# A minibinder for a putative DnaT-like domain-containing protein

The surface covered by the binder is a largely hydrophobic stretch of helix, strand and loop, dotted with acidic side chains. It belongs to a bacterial target, a putative DnaT-like domain-containing protein. The binder, 65 residues long, meets it mainly through the first and third of its three helices. All structures and binding effects described here come from computation, and none has been measured.

Target sequence: MSVTLTDDNSYVALDDANTYFNERLNVQSWDEAEDDDKKRALIMATTALDNLNFAGSKTDADQTLQFPRYDDASIPTEIEQATYESALALLDGVDIEFEKETMNLTEQRIGGVKVGYDSIVPAEHIIAGIPSYKAWLLLKPFLLSPDDIELFRI

Starting binder sequence: SSESSNEVYLRYLEKFIDFMKERKPDGPSDEEIEQLLDEFLDEQGAAPQFRKNFRRYIREIFGLQ

Modelled complex:
Amino acid sequence: MSVTLTDDNSYVALDDANTYFNERLNVQSWDEAEDDDKKRALIMATTALDNLNFAGSKTDADQTLQFPRYDDASIPTEIEQATYESALALLDGVDIEFEKETMNLTEQRIGGVKVGYDSIVPAEHIIAGIPSYKAWLLLKPFLLSPDDIELFRI
Amino acid sequence: SSESSNEVYLRYLEKFIDFMKERKPDGPSDEEIEQLLDEFLDEQGAAPQFRKNFRRYIREIFGLQ
Repeated sequence: MSVTLTDDNSYVALDDANTYFNERLNVQSWDEAEDDDKKRALIMATTALDNLNFAGSKTDADQTLQFPRYDDASIPTEIEQATYESALALLDGVDIEFEKETMNLTEQRIGGVKVGYDSIVPAEHIIAGIPSYKAWLLLKPFLLSPDDIELFRI
Repeated sequence: SSESSNEVYLRYLEKFIDFMKERKPDGPSDEEIEQLLDEFLDEQGAAPQFRKNFRRYIREIFGLQ
């Protein structure tokens, strides 16, 4: 029984992910993975993104995934690329639950320890459950921040 | 072993911080952190998988991307 990507479990298709990674450096984890594991990584990446608190509202209240939003008909390129980058990190062996736990423990035990003028602080993307810093940078503009007040969309 | 995996990472982080402070007491640059990390992992005799995972952990902590 093979893994199947659907509009309910993945932001992207496998062929589109293969196209993206053909143009990206440092894709050994993707190239070495079997198709079913590539699909599993895309599903897991989609789930990780969907746990975030995005600004606005779903285009269709009944849609399973958080995107599209704001009456858009399509998923932003940044969301697709963040899905690819997160999947790559997962195939590279990132265990996000372990990393979140370790990062929280790091902050608890040695938070504020300095190396020169730098302090040890938790990595935002790990605490948010995103396994790729590149993915995090793509996602941040879409997130509802504490400083954003978005009462209505006209 | 009774030490959890996260506690191993914290123990090695503390060792690496001491390693950096000995060599760059005024604080290393991002490039120097990467260089010192390679030297540290070599001195520890770190296996390939631990080198990969610990490097990722250090990069996340110090914002090295």

Each design is made from, and compared with, the baseline, meaning the best binder up to that point. Changes are always in the binder, and every residue numbered above 65 belongs to the target.

## 1. N6D+Y9K+E60D

With N6D+Y9K+E60D, predicted affinity decreases sharply. In the starting binder, N6 and Y9 of helix 1 rest against target F98 and T102, and N6 hydrogen-bonds to T102. E60, in helix 3, touches target I126 but lies near the similarly charged E99.

The variant cannot be placed reliably on the target. Bringing charges up to the aromatic ring of F98 while keeping an acid at position 60 is a plausible cause, although the changes cannot be judged separately.

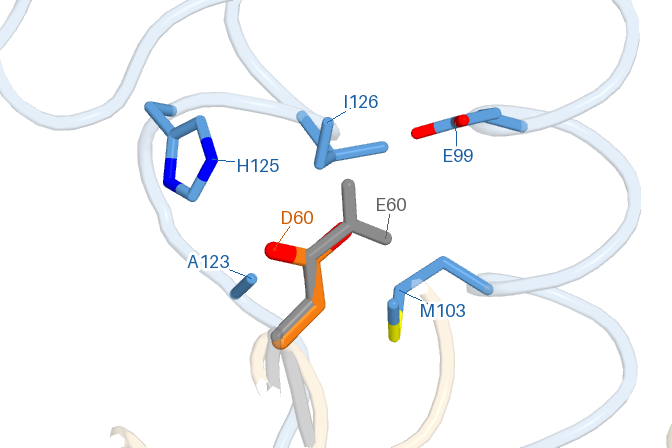
E60D laid onto the earlier design's pose near target E99, A123 and I126, with the old side chain in gray, the new one in orange and target residues in blue. Here and below, any dashes link polar atoms that lie close in one sampled model; the discussion ignores those that don't recur across predictions.

## 2. I17R

I17R is predicted to be strongly deleterious. I17 projects from helix 1 onto target V115 and I120, two hydrophobic strand residues. With arginine, no dependable binding pose emerges, probably because this patch suits a compact hydrocarbon and offers little compensation for burying a charge.

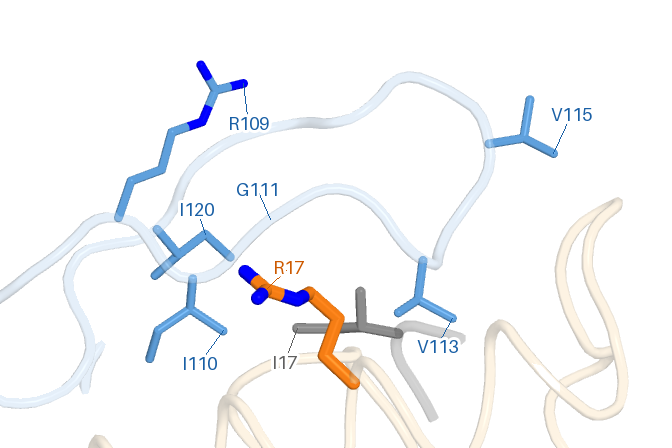
I17R, with target I110, V113, V115 and I120.

## 3. E60N

The modelled interaction gets stronger with E60N. Asparagine keeps the contact with target I126, adds one with A123 and removes the negative charge that stood near E99. Relief of that repulsion, using a side chain short enough to fit beside the target loop, is the likely explanation. E60N enters the baseline.

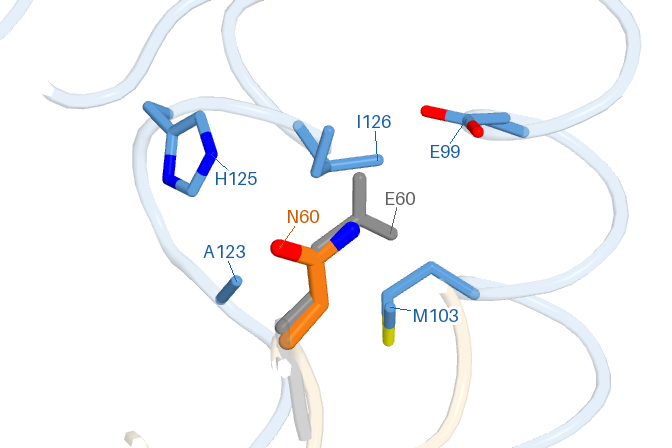
E60N, with target E99, A123 and I126.

## 4. Y9F+M20L+P28Y

Predicted affinity decreases for Y9F+M20L+P28Y. In helix 1, F9 keeps the tyrosine's contacts with target F98 and T102, and L20 touches V115 as the methionine did. In the following loop, Y28 retains the proline's packing against V115, hydrogen-bonds to its backbone and also reaches G116.

Elsewhere, binder R56 loses a hydrogen bond to the backbone of target P131. That loss, or the removal of a loop-stiffening proline, may outweigh the added contacts, but no single change can be blamed. The baseline stands.

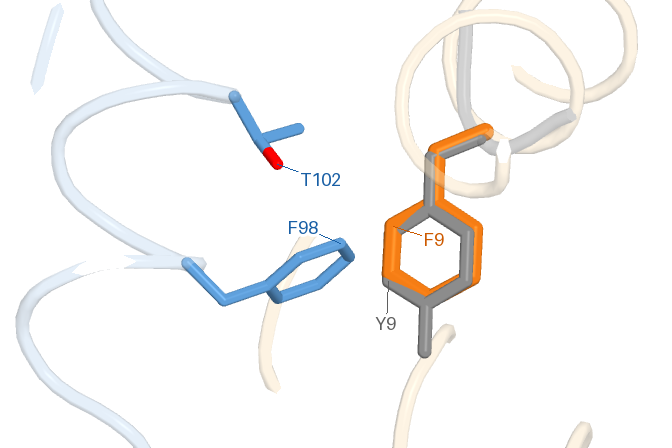
Y9F, with target F98 and T102.

## 5. R56V

R56V makes the modelled interaction much weaker. From helix 3, R56 lies against target V94 and E99, forms a salt bridge with E99 and hydrogen-bonds to the backbone of P131. Valine has neither the reach nor the charged tip for those polar interactions, which probably explains why the variant finds no well-defined pose.

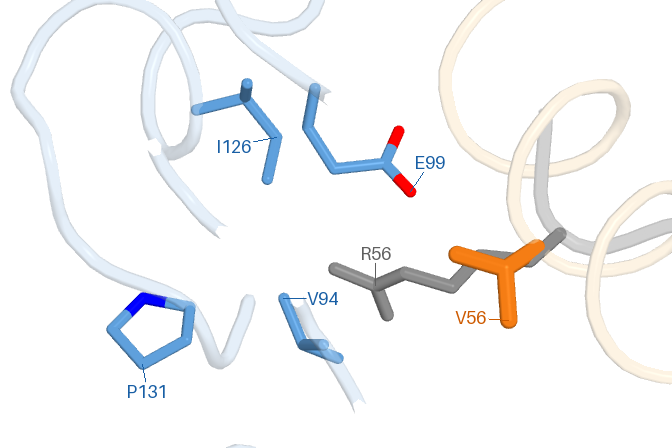
R56V, with target V94, E99, I126 and P131.

## 6. S5R+Q44E+I61V

The combination S5R+Q44E+I61V is predicted to be beneficial. R5, early in helix 1, touches target F98 as the serine did, with a longer side chain to lay against the ring. Position 44, in helix 2, has no lasting contact with the target before or after. In helix 3, the smaller V61 stays on target M103 but loses the isoleucine's contact with I120 in this model.

Next door, binder N60 gains a hydrogen bond between its backbone and that of target A123. A smaller residue at 61 may let the helix end settle closer, although the benefit cannot be assigned to any one change. All three are carried forward.

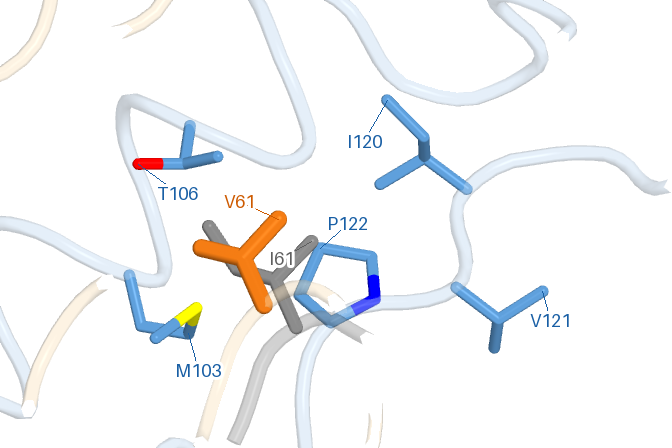
I61V, with target M103, T106 and I120.

## 7. K21R

K21R is predicted to be neutral. The helix 1 lysine only grazes target K114, whereas arginine hydrogen-bonds to its backbone. A bond at the edge of the interface competes with water and may therefore be worth little. The baseline keeps K21.

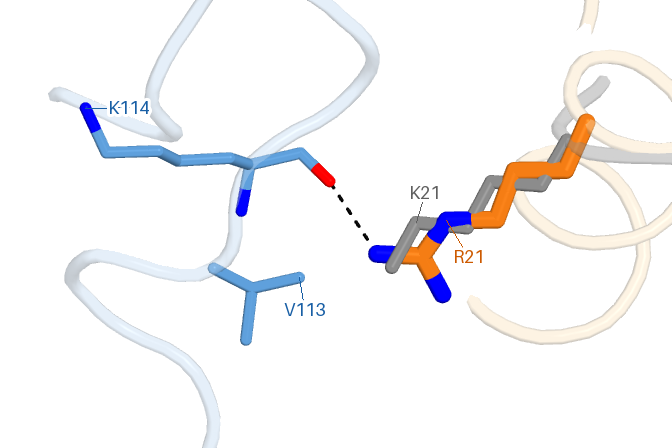
K21R, with target V113 and K114.

## 8. L13M

Although L13M is chemically conservative, predicted affinity decreases steeply. Both side chains reach from helix 1 to target I110, but in the variant binder Y57 no longer touches target M103. The longer, more flexible methionine may disturb how helices 1 and 3 sit together on the target. The contacts alone do not account for so large an effect.

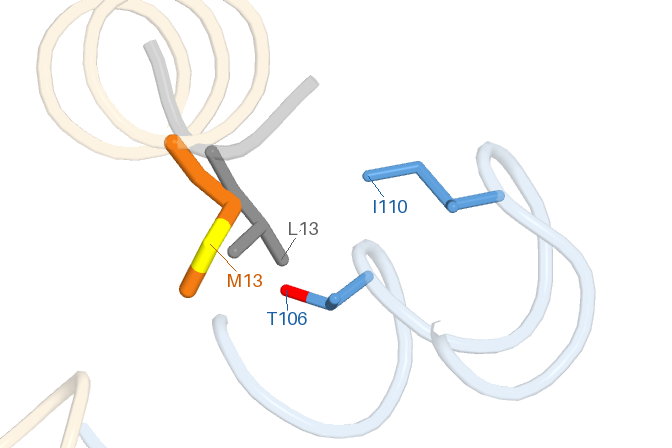
L13M, with target T106 and I110.

## 9. R56V

Repeated on the baseline that now includes the changes of design 6, R56V is again predicted to be highly deleterious. This time there is a pose to inspect: valine only brushes target E99, and the salt bridge, the packing against V94 and the hydrogen bond to P131 are all gone. The same result in two backgrounds supports a role for R56 as an anchor.

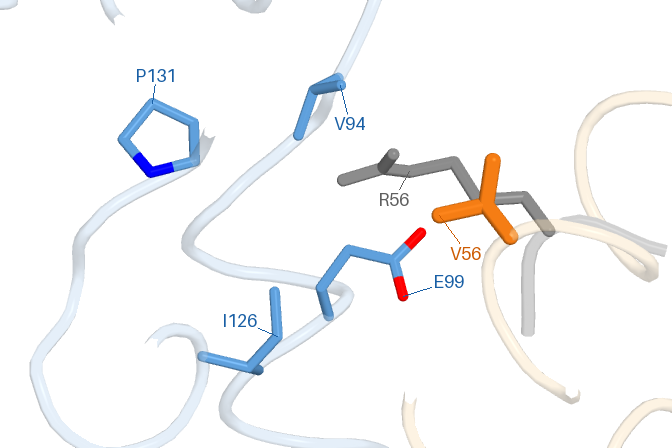
R56V, with target V94, E99, I126 and P131.

## 10. I17L+F62A+Q65P

Under I17L+F62A+Q65P, the modelled interaction gets far weaker. L17 still meets target V115, and the terminal P65 still meets Y133. At the end of helix 3, however, A62 touches only V115, where phenylalanine also covered I120. Binder Y57 again loses contact with target M103.

Removing the aromatic ring probably leaves the hydrophobic patch underfilled, though the other two changes may contribute. None is kept.

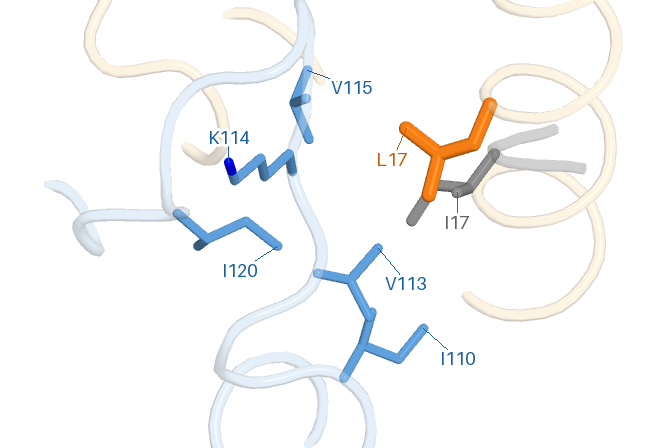
I17L, with target I110, V115 and I120.

## 11. R5W

R5W brings a large decrease in predicted affinity. R5 lies against target F98, and an aromatic partner might seem to suit that ring, yet the tryptophan variant has no trustworthy pose. Serine and arginine are both accommodated here, so the rigid bulk of the indole may be the difficulty.

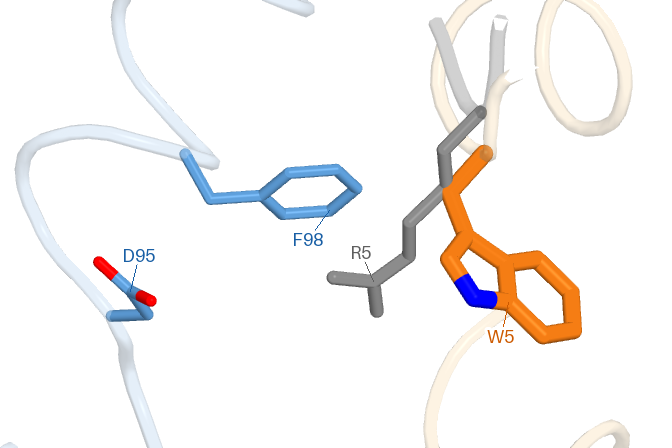
R5W, with target D95 and F98.

## 12. E14P

The modelled interaction gets weaker with E14P. The glutamate only skims target R109 and I110, while proline packs against R109. Position 14 is in the middle of helix 1, where proline breaks the backbone hydrogen-bonding pattern. Distortion of this helix, perhaps with the loss of an acid near R109, likely costs more than the packing returns.

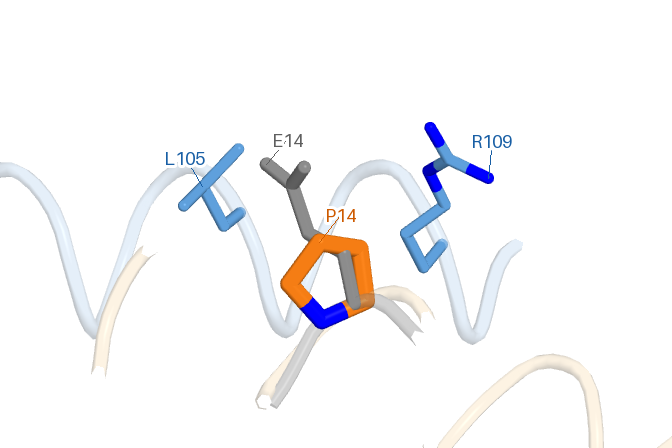
E14P, with the old binder laid onto the new pose, beside target L105 and R109.

## 13. D26G

Predicted affinity is essentially unchanged by D26G. This loop residue makes only marginal contact with target G116, and with glycine the contact extends just as faintly to Y117. The side chain appears to contribute little, and the baseline retains D26.

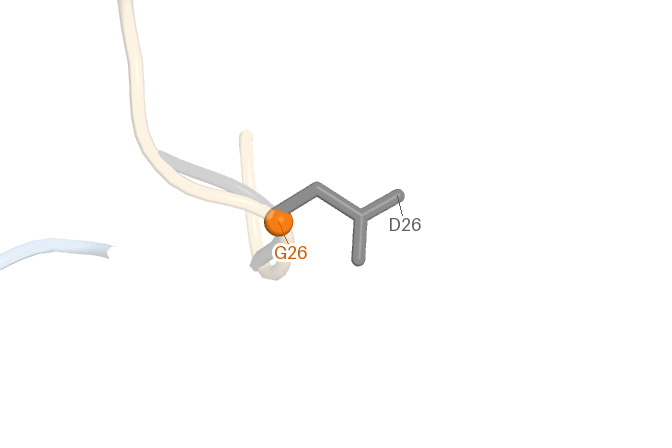
D26G, with no target residue close enough to be drawn.

## 14. N6P

For N6P, predicted affinity increases. In the baseline, N6 touches target F98 and L105 and hydrogen-bonds to T102. Proline gives up that bond and the L105 contact, and rests its ring against F98, E101 and T102.

Unlike position 14, position 6 is near the start of helix 1, where proline is readily accommodated. It may steady the first turn while presenting a compact nonpolar face to the target helix. N6P joins the baseline.

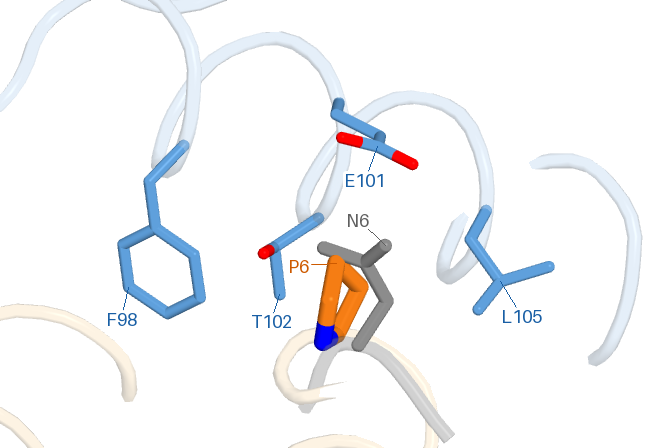
N6P, with target F98, E101, T102 and L105.

## 15. N60M

N60M is predicted to be severely deleterious. Methionine keeps the contacts with target A123 and I126 and adds M103 and H125, while binder M20 comes to touch V115. However, the backbone hydrogen bond between position 60 and A123 disappears.

The longer side chain may push the helix end out of its preferred position. Read alongside E60N, this suggests that the site favors a residue that is compact and polar as well as uncharged.

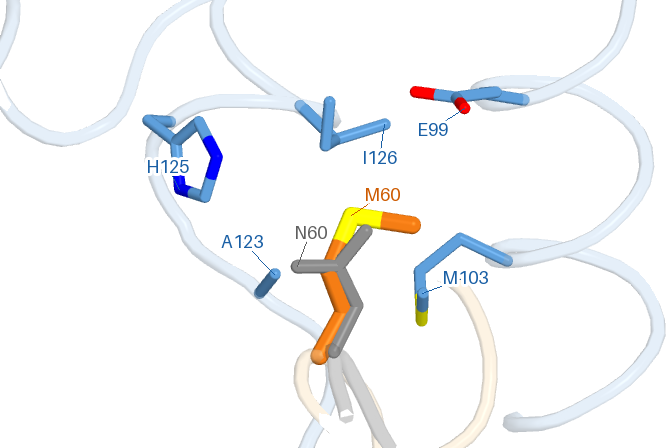
N60M, with target M103, A123, H125 and I126.

## 16. L10V

L10V leaves the modelled interaction about as strong as before. From helix 1, leucine spans target L105, T106, R109 and I110, whereas valine reaches only L105 and R109. Binder E7 gains a salt bridge with R109, E14 meets I110 and M20 meets V115, while N60 loses its backbone bond to A123. These gains and losses appear to cancel, and L10 stays.

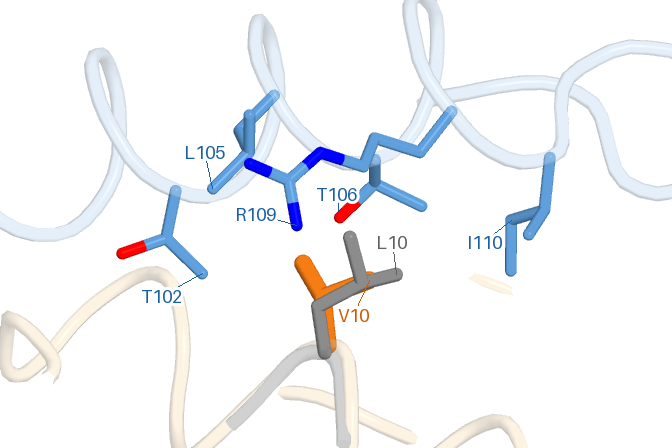
L10V, with target L105, T106, R109 and I110.

## What the predictions favor

The best design is that of section 14, carrying S5R+N6P+Q44E+E60N+I61V. Its interface is modelled with confidence, and its predicted affinity is far higher than that of the starting binder.

Final binder sequence: SSESRPEVYLRYLEKFIDFMKERKPDGPSDEEIEQLLDEFLDEEGAAPQFRKNFRRYIRNVFGLQ

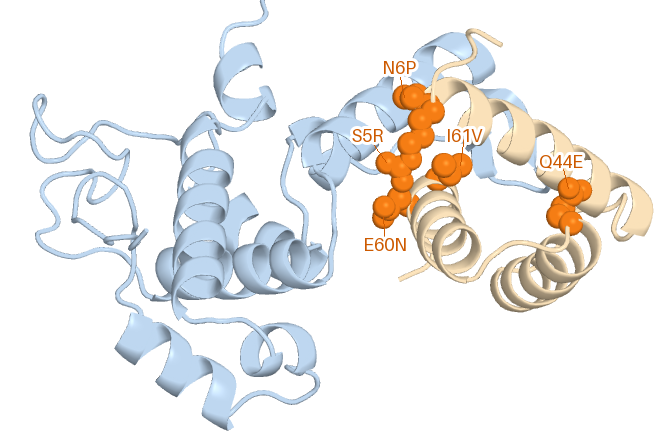
The final complex, with the target in pale blue, the binder in pale orange and side chains that differ from the start as orange spheres.

Along helix 1, the predictions favor shape-matched nonpolar residues: proline at 6 against target F98 and T102, leucine at 13 against I110, and isoleucine at 17 against V115. Y9 also covers F98, and position 10 accepts leucine or valine. Edge positions 21 and 26 tolerate the changes tried without gaining from them.

On helix 3, they favor the long, positively charged R56 opposite target E99, and a compact, neutral, polar residue at 60. In the final model, V61 and F62 cover the patch formed by target M103, V115 and I120, Y57 hydrogen-bonds to T106, and K52 pairs with D92, although none of these four binder positions is tested alone.

The predictions argue against tryptophan at 5, methionine at 13 or 60, a buried charge at 17, proline in the middle of helix 1, a short hydrophobic residue at 56 and an acid at 60. On this surface, fit and charge complementarity appear to matter more than additional contacts.